The target is a response regulator receiver domain from Bacteroidota. Its binding site spans a largely hydrophobic helical surface and the loops beside it.

Target sequence: MKRILIIEDDLLISSLVQFRLKKDGYETIVVKDGNEGIKAIDEENPDLIITDVMMPFRSGIEIIHHARQHKPDVPIIVLSSLGEEEEVVLEAFNLGVSDFIPKPFNPNELAIRVKRALR

Starting nanobody: EVQLVESGGRLVRTGGSLRLSCAASGYTTGQDMMGWFRQAPGKEREVVAAIDKDGEPMWYADSVKGRFTISRDNAKNTVYLQMNSLKPEDTAVYYCARHLVRRLPSGGYESKSYWGQGTQVTVSS

Predicted structure:
């Protein structure tokens, strides 16, 4: 069973992601802030990380950096709050994230991208 | 301040229909996603349906697919849930939710959800 870590403080977004992925038989762990995210990366051994990095002063770039240093083979998908923040997108690409999913997203499309990233 | 007020919940018989409304007030610019959640007694809150800013449904729970329809009227800042062929297992408090994503003047983004107080739907056998 593949384990997916979801780092998202918004219940609407995290619920859509979690419920959709549970339908595919994934184990899901939801954490709601960056400190819990870093702890879960280290302690929960996720097979894939989904994170939102599009927040002022509290972007998930530190989470991505931590994952690349400590779990370099774990794919990372970013949920982009808006597709217009080019600087954050470029920085995440430079850190080697596997995919970006812009909001609004289709949960079925998200599930396909997760399956692809887990290959 | 963004506020959401649900209305329309009531007692209906199995097989009946009901339309819930959720009026949003406050901030009206930016991108949003809206949805309906429900919470039955002793259960966790689950997402029922979601809709994007343009009025396109994004998702339905399998348990309601084909029976429930989410829609929105952006001129009224209102989201609806049309519930048809109601079953006793649809009994729950229904919550409207709005996730608002906007660009801040500082150059970053704000991503925040707002919730209504809930409206009770009871489906009698």
């Amino acid at each position: 069973m593949k384990r997916i870590l979801i780092i998202e403080d918004d219940l609407l977004i995290s619920s859509l992601v979690q419920f959709r992925l549970k339908k595919d038989g994934y184990e899901t762990i939801v954490v709601k802030d960056g400190n819990e995210g870093i702890k879960a990366i280290d302690e929960e051994n996720p097979d894939l990380i989904i994170t939102d990095v599009m927040m002022p002063f509290r972007s998930g770039i530190e989470i991505i950096h931590h994952a690349r240093q400590h779990k370099p083979d774990v794919p990372i998908i970013v949920l982009s709050s808006l597709g217009e923040e080019e600087e954050v997108v470029l920085e995440a690409f430079n850190l080697g994230v596997s995919d970006f999913i812009p909001k609004p997203f289709n949960p079925n499309e998200l599930a396909i991208r997760v399956k692809r990233a887990l290959r | 301040e963004v506020q959401l007020v649900e209305s329309g919940g009531r007692l209906v018989r199995t097989g009946g229909s009901l339309r819930l409304s959720c009026a949003a007030s406050g901030y009206t610019t930016g991108q949003d996603m809206m949805g309906w959640f429900r919470q039955a007694p002793g259960k966790e809150r689950e997402v029922v349906a979601a809709i994007d800013k343009d009025g396109e449904p994004m998702w339905y729970a399998d348990s309601v697919k084909g029976r429930f329809t989410i829609s929105r009227d952006n001129a009224k800042n209102t989201v609806y849930l049309q519930m048809n062929s109601l079953k006793p297992e649809d009994t729950a408090v229904y919550y409207c939710a709005r996730h608002l994503v906007r660009r801040l003047p500082s150059g970053g983004y704000e991503s925040k959800s707002y919730w209504g107080q809930g409206t009770q739907v009871t489906v009698s056998s």

The target's Leu11, Leu12, Ile13, Leu16 and Phe19 line that surface, with Asp10, Ser81 and Pro104 in nearby loops. Numbering runs sequentially along each chain, not by an antibody scheme. All structures and effects of sequence changes are inferred by computation, not measured. Each candidate is made from, and compared with, the baseline, meaning the best design so far. Replaced residues are always the binder's.

Are tyrosine in place of Ala50, which rests against target Leu16, and isoleucine in place of Arg102, which has no steady target contact, likely to make the binder stickier? No, it is predicted to be less sticky. No reliable binding position emerges. Tyrosine may be too bulky for this spot in CDR2, though either replacement could be responsible.

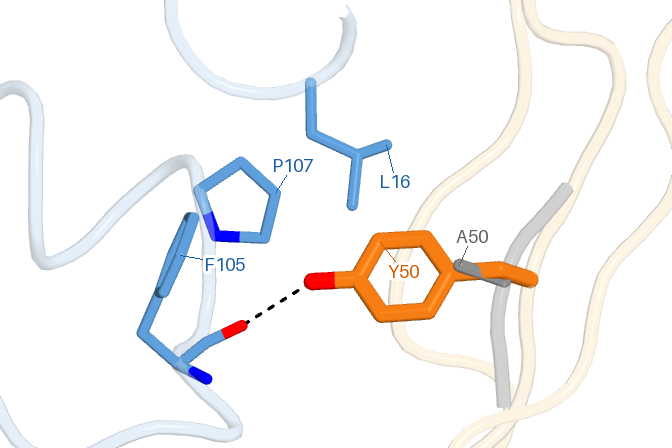
Tyrosine (orange) in place of Ala50 (gray), with target Leu16, Phe105 and Pro107 (blue). Throughout, dashed lines are the polar contacts of just the one model drawn; only those that persist from model to model count as bonds in the text.

In CDR3, His99 and Ser113 both hydrogen-bond to target Asp10, and His99 also lies against target Leu12 and Ile13. Is the binder improved by isoleucine in place of His99 and histidine in place of Ser113? It appears not; predicted binding worsens greatly. The pose becomes uncertain, plausibly because isoleucine's side chain cannot hydrogen-bond and histidine needs more room than serine.

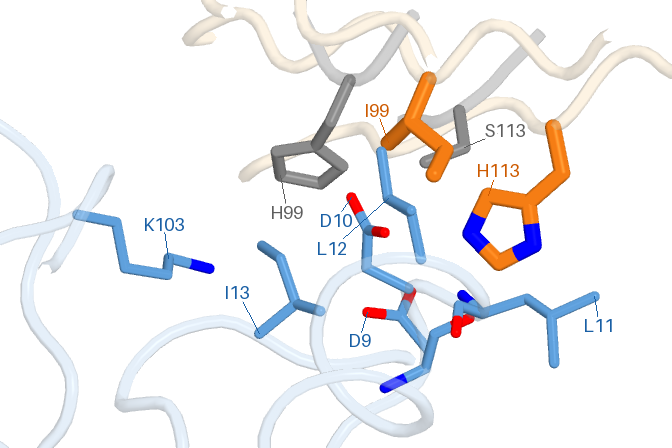
Isoleucine in place of His99 and histidine in place of Ser113, with target Asp10, Leu12 and Ile13.

Aspartate in place of Glu110, which has no lasting target contact, and arginine in place of Ser113, a partner of target Asp10: good idea or bad? Bad idea; predicted binding drops sharply. The complex cannot be placed with confidence. Although arginine's charge complements aspartate, its length may suit this spot poorly, but neither replacement is tested alone.

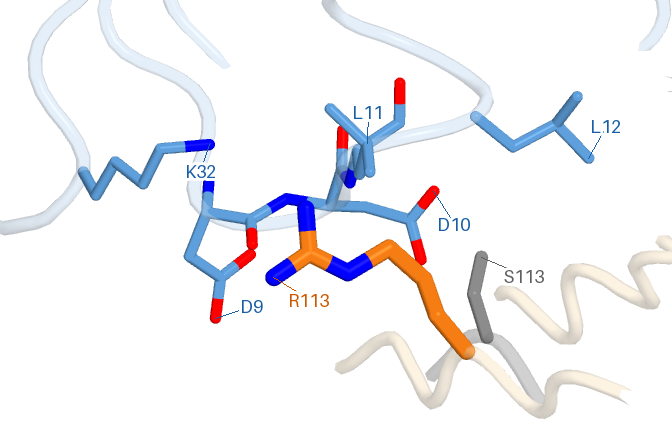
Arginine in place of Ser113, laid onto the baseline pose, with target Asp9, Asp10 and Leu11.

Is serine in place of Met58, a CDR2 residue that grazes target Phe105, Asn106 and Pro107, likely to make the binder stickier? No, predicted binding is about unchanged, and the baseline stays. Serine brushes target Pro107 and Asn108, while binder Trp59 gains contact with target Lys23, and binder Trp115 with target Leu12. One marginal contact seems to substitute for another.

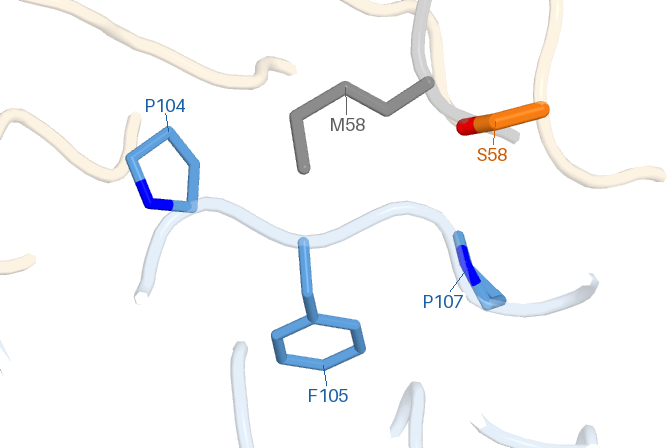
Serine in place of Met58, with target Pro104, Phe105 and Pro107.

Binder Ala50 sits against target Leu16, while Ser111 in CDR3 skims target Ser81 and Lys103. Do serine in place of Ala50 and glycine in place of Ser111 improve the binder? It appears not; modelled binding is much worse, with no dependable pose. A hydroxyl may be unwelcome beside leucine, and glycine may loosen the loop, but these effects cannot be separated.

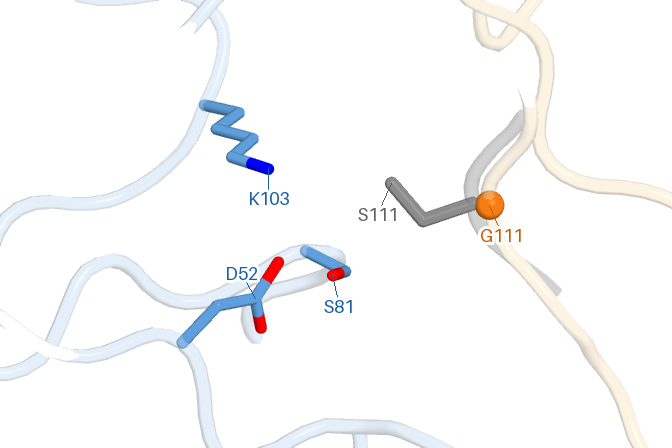
Glycine in place of Ser111, laid onto the baseline pose, with target Asp52, Ser81 and Lys103.

What about leucine in place of Met58, with its faint touch on target Phe105, Asn106 and Pro107? Good idea; predicted affinity rises, and this candidate becomes the baseline. Leucine settles against target Asn106 and Pro107. Its branched, nonpolar side chain apparently fits this patch better than flexible methionine or small serine.

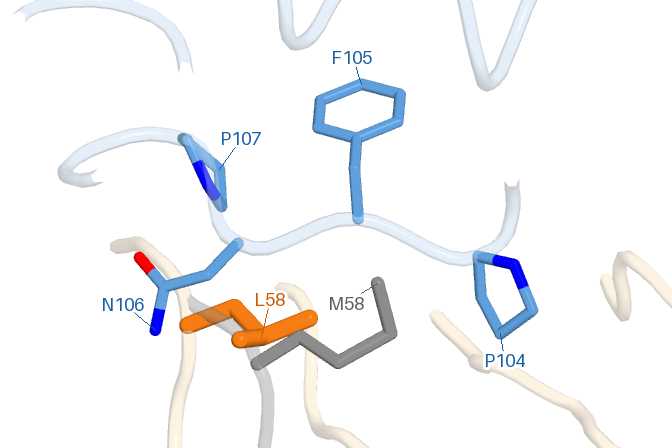
Leucine in place of Met58, with target Pro104, Phe105, Asn106 and Pro107.

In this baseline, binder Val101 lightly touches target Ser81, Lys103 and Pro104, and Ser111 hydrogen-bonds to that lysine. Are alanine in place of Val101 and phenylalanine in place of Ser111 likely to tighten the grip? No, the predicted grip is far weaker, and the pose is unresolved. Alanine offers less surface and phenylalanine lacks serine's hydroxyl, so both may contribute.

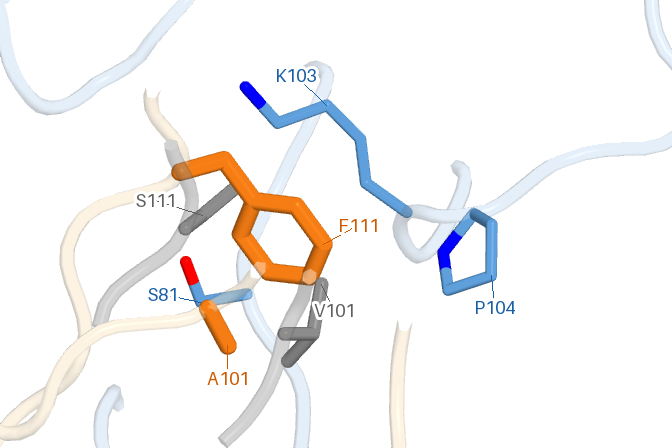
Phenylalanine in place of Ser111 and alanine in place of Val101, with target Ser81, Lys103 and Pro104.

Is the binder improved by tyrosine in place of Asp32, a CDR1 residue that just reaches target Pro104? It appears not; computed binding worsens. Tyrosine also merely grazes the proline, and binder Trp59 gains contact with target Lys23. These contacts do not explain the decline.

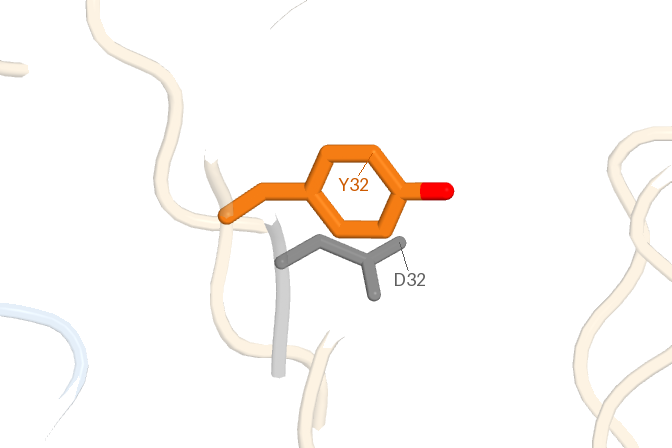
Tyrosine in place of Asp32, with no target residue close enough to draw.

Histidine in place of Ser111, the hydrogen-bond partner of target Lys103: good idea or bad? Bad idea; predicted binding drops. Histidine instead lies against target Met54 and hydrogen-bonds to its backbone. The new contact apparently does not make up for the lost link to the lysine.

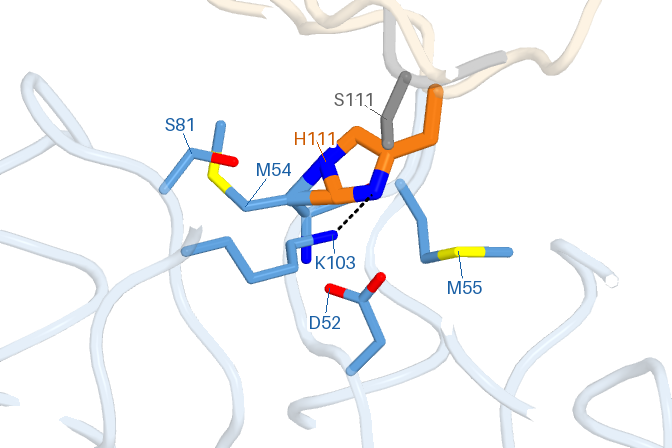
Histidine in place of Ser111, with the baseline binder laid onto the new pose, beside target Met54 and Lys103.

Is glycine in place of Asp32, at the edge of target Pro104, likely to make the binder stickier? No, it is predicted to be far less sticky. Glycine makes no lasting target contact, and its neighbor Gln31 loses its hold on target Pro104. Extra backbone freedom may unsettle CDR1.

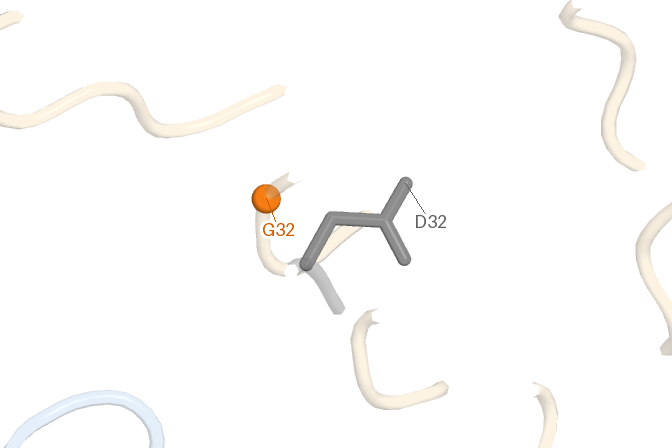
Glycine in place of Asp32, with no target residue close enough to draw.

Is the binder improved by asparagine in place of Arg98, a CDR3 residue that brushes target Leu12? It appears not; modelled binding worsens. Asparagine touches the leucine just as lightly, but binder Gln31 again parts from target Pro104. The arginine may help indirectly, by supporting the binder's loops.

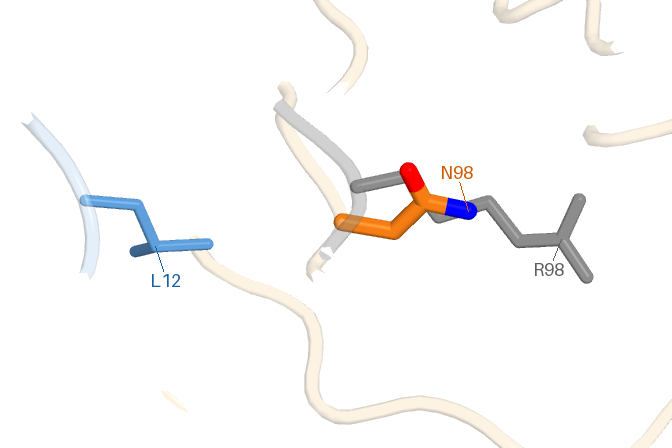
Asparagine in place of Arg98, with target Leu12.

In CDR1, Gln31 rests on target Pro104, while Met34 has no consistent target contact. Arginine in place of Gln31 and aspartate in place of Met34: good idea or bad? Good idea; predicted affinity rises, and both replacements join the baseline. Arginine hydrogen-bonds to the backbone of target Ser81 and Lys103 and lies along Leu82 and Pro104. Aspartate finds no steady partner, while binder Trp59 gains packing with target Lys23, and binder Val101 with target Lys103. Arginine's reach and hydrogen-bond donors plausibly suit these loops, though its share of the gain is not isolated.

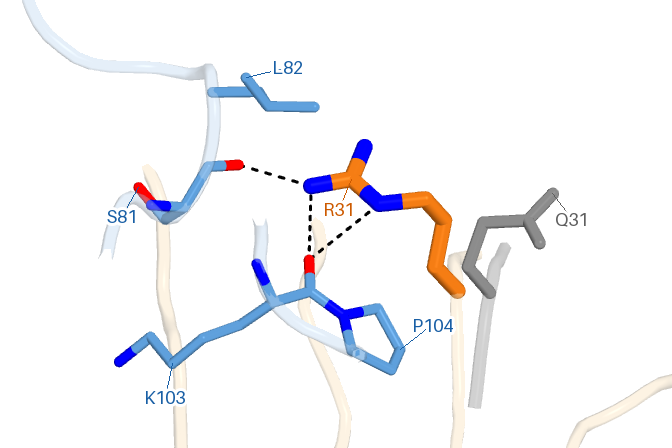
Arginine in place of Gln31, with target Ser81, Leu82, Lys103 and Pro104.

Is lysine in place of Ser111, still hydrogen-bonded to target Lys103, likely to make the binder stickier? No, it is expected to be less sticky. Lysine forms salt bridges with target Glu8, Asp9 and Asp52 and engages Met54, but sits close to the like charge of target Lys103. Despite some gains elsewhere, binder Leu58, Val101 and Ser113 each lose an interaction. Repulsion and a disturbed fit probably outweigh the salt bridges.

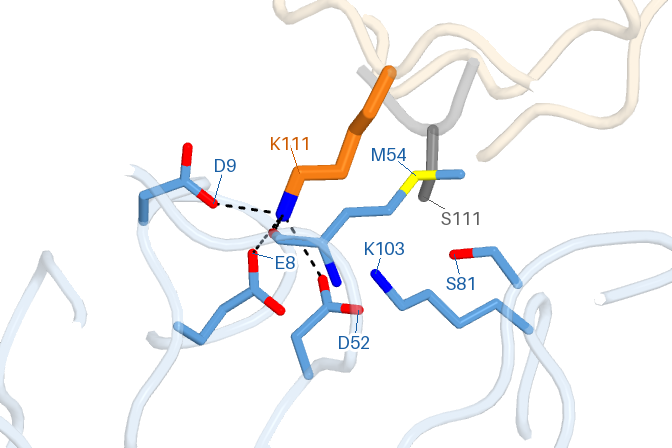
Lysine in place of Ser111, with target Glu8, Asp9, Asp52, Met54 and Lys103.

Is the binder improved by glutamate in place of Asp32, which skims target Pro104, and aspartate in place of Ser113, which hydrogen-bonds to target Asp10? It appears not; predicted binding hardly changes, and the baseline stays. Glutamate still only skims the proline. Aspartate keeps the backbone bond to target Asp10 and adds bonds to the backbone of target Leu11 and Leu12. However, it brings two negative charges together, and binder His99 loses its bond to Asp10. Gains and losses may cancel.

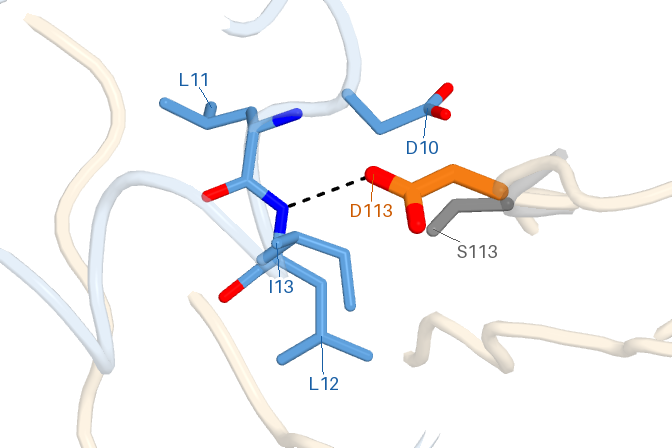
Aspartate in place of Ser113, with target Asp10, Leu11, Leu12 and Ile13.

Glycine in place of Leu58, which sits against target Asn106 and Pro107, and leucine in place of Lys112, which grazes target Asp10: good idea or bad? Bad idea; computed binding falls steeply. Glycine only brushes target Asn108, and the new leucine stays at the fringe of Asp10. Binder Arg31, Phe37 and Trp59 also lose interactions. Since serine at position 58 cost little against methionine, backbone flexibility or the change at 112 may add to the lost packing.

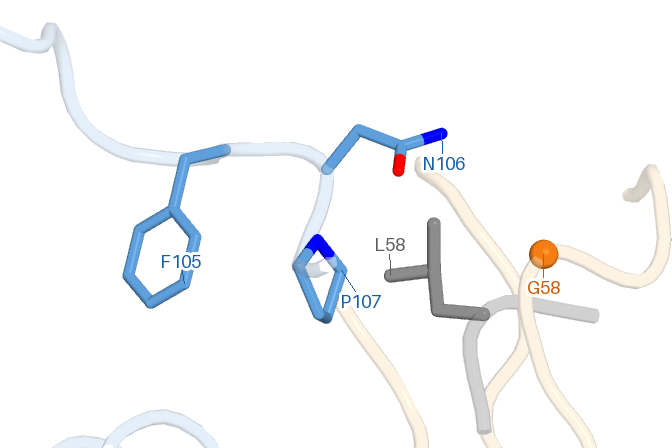
Glycine in place of Leu58, with target Phe105, Asn106 and Pro107.

In CDR3, Ala97 just reaches target Leu12, and Val101 nestles against target Ser81, Lys103 and Pro104. Are glycine in place of Ala97 and isoleucine in place of Val101 likely to make the binder stickier? No, it is predicted to be much less sticky. Glycine still grazes the leucine, but isoleucine keeps only Lys103, and binder Arg31 loses its bond to target Ser81. Isoleucine may crowd a snug spot, or glycine may loosen the base of the loop.

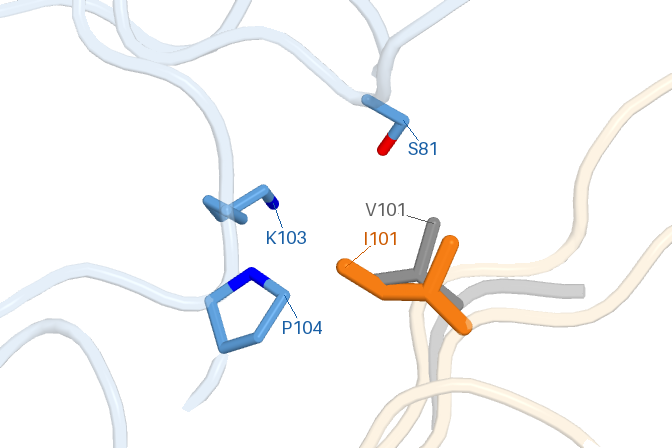
Isoleucine in place of Val101, with target Ser81, Lys103 and Pro104.

Is the binder improved by glycine in place of Thr29, which has no regular target partner, and tyrosine in place of Asp32, which brushes target Pro104? It appears so; predicted binding improves, and this candidate becomes the baseline. Neither position changes its contacts, but binder Met33 and His99 gain packing with target Leu12, and binder Arg45 with target Leu11. Tyrosine alone fared worse on an earlier baseline, so the glycine or the intervening replacements at 31 and 34 may let CDR1 settle differently.

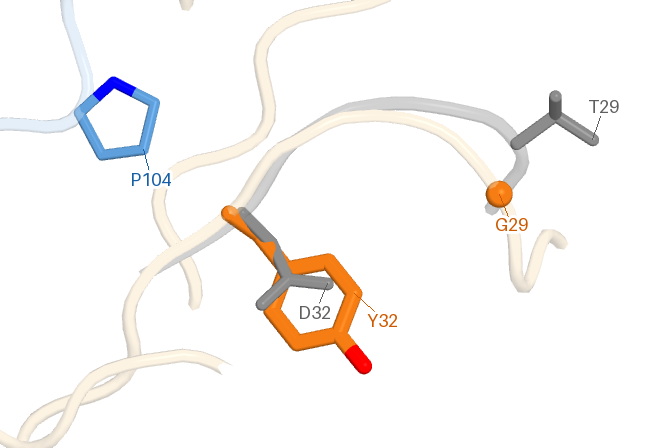
Tyrosine in place of Asp32 and glycine in place of Thr29, with target Pro104.

This last candidate is the best overall, carrying Gly29, Arg31, Tyr32, Asp34 and Leu58. Its predicted binding is far better than the starting nanobody's, and its interface is modelled with confidence.

Final nanobody: EVQLVESGGRLVRTGGSLRLSCAASGYTGGRYMDGWFRQAPGKEREVVAAIDKDGEPLWYADSVKGRFTISRDNAKNTVYLQMNSLKPEDTAVYYCARHLVRRLPSGGYESKSYWGQGTQVTVSS

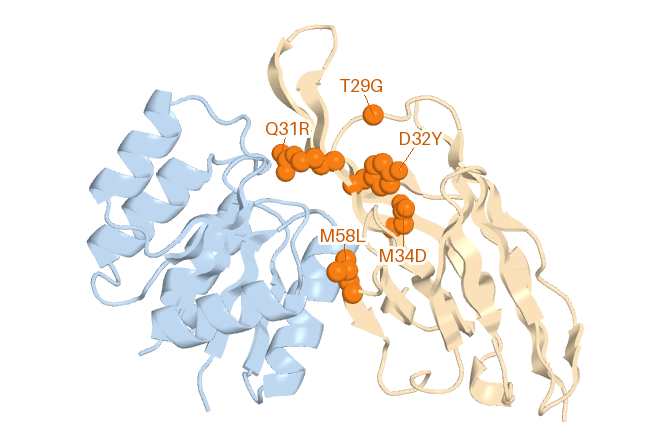
The whole final complex, with the target pale blue, the binder pale orange and the side chains that differ from the start as orange spheres.

The predictions favor a binder that covers the target's helical face with nonpolar side chains, here Met33, Phe37, Val47, a small Ala50, Trp59 and Trp115, and extends that cover to target Asn106 and Pro107 with Leu58. Around this patch they favor precise polar partners: binder His99 and Ser113 for target Asp10, a compact Ser111 for target Lys103, and a long Arg31 for the backbone of target Ser81 and Lys103. Valine appears to be a good size at binder position 101.

They disfavor bulky side chains at binder positions 111 and 113, a positive charge beside target Lys103, asparagine in place of Arg98, and glycine at 32 or 58, although the evidence at 58, 101 and 113 for these cautions comes from paired replacements. Residues that scarcely touch the target can still matter, so each replacement is best judged together with the rest of its loop.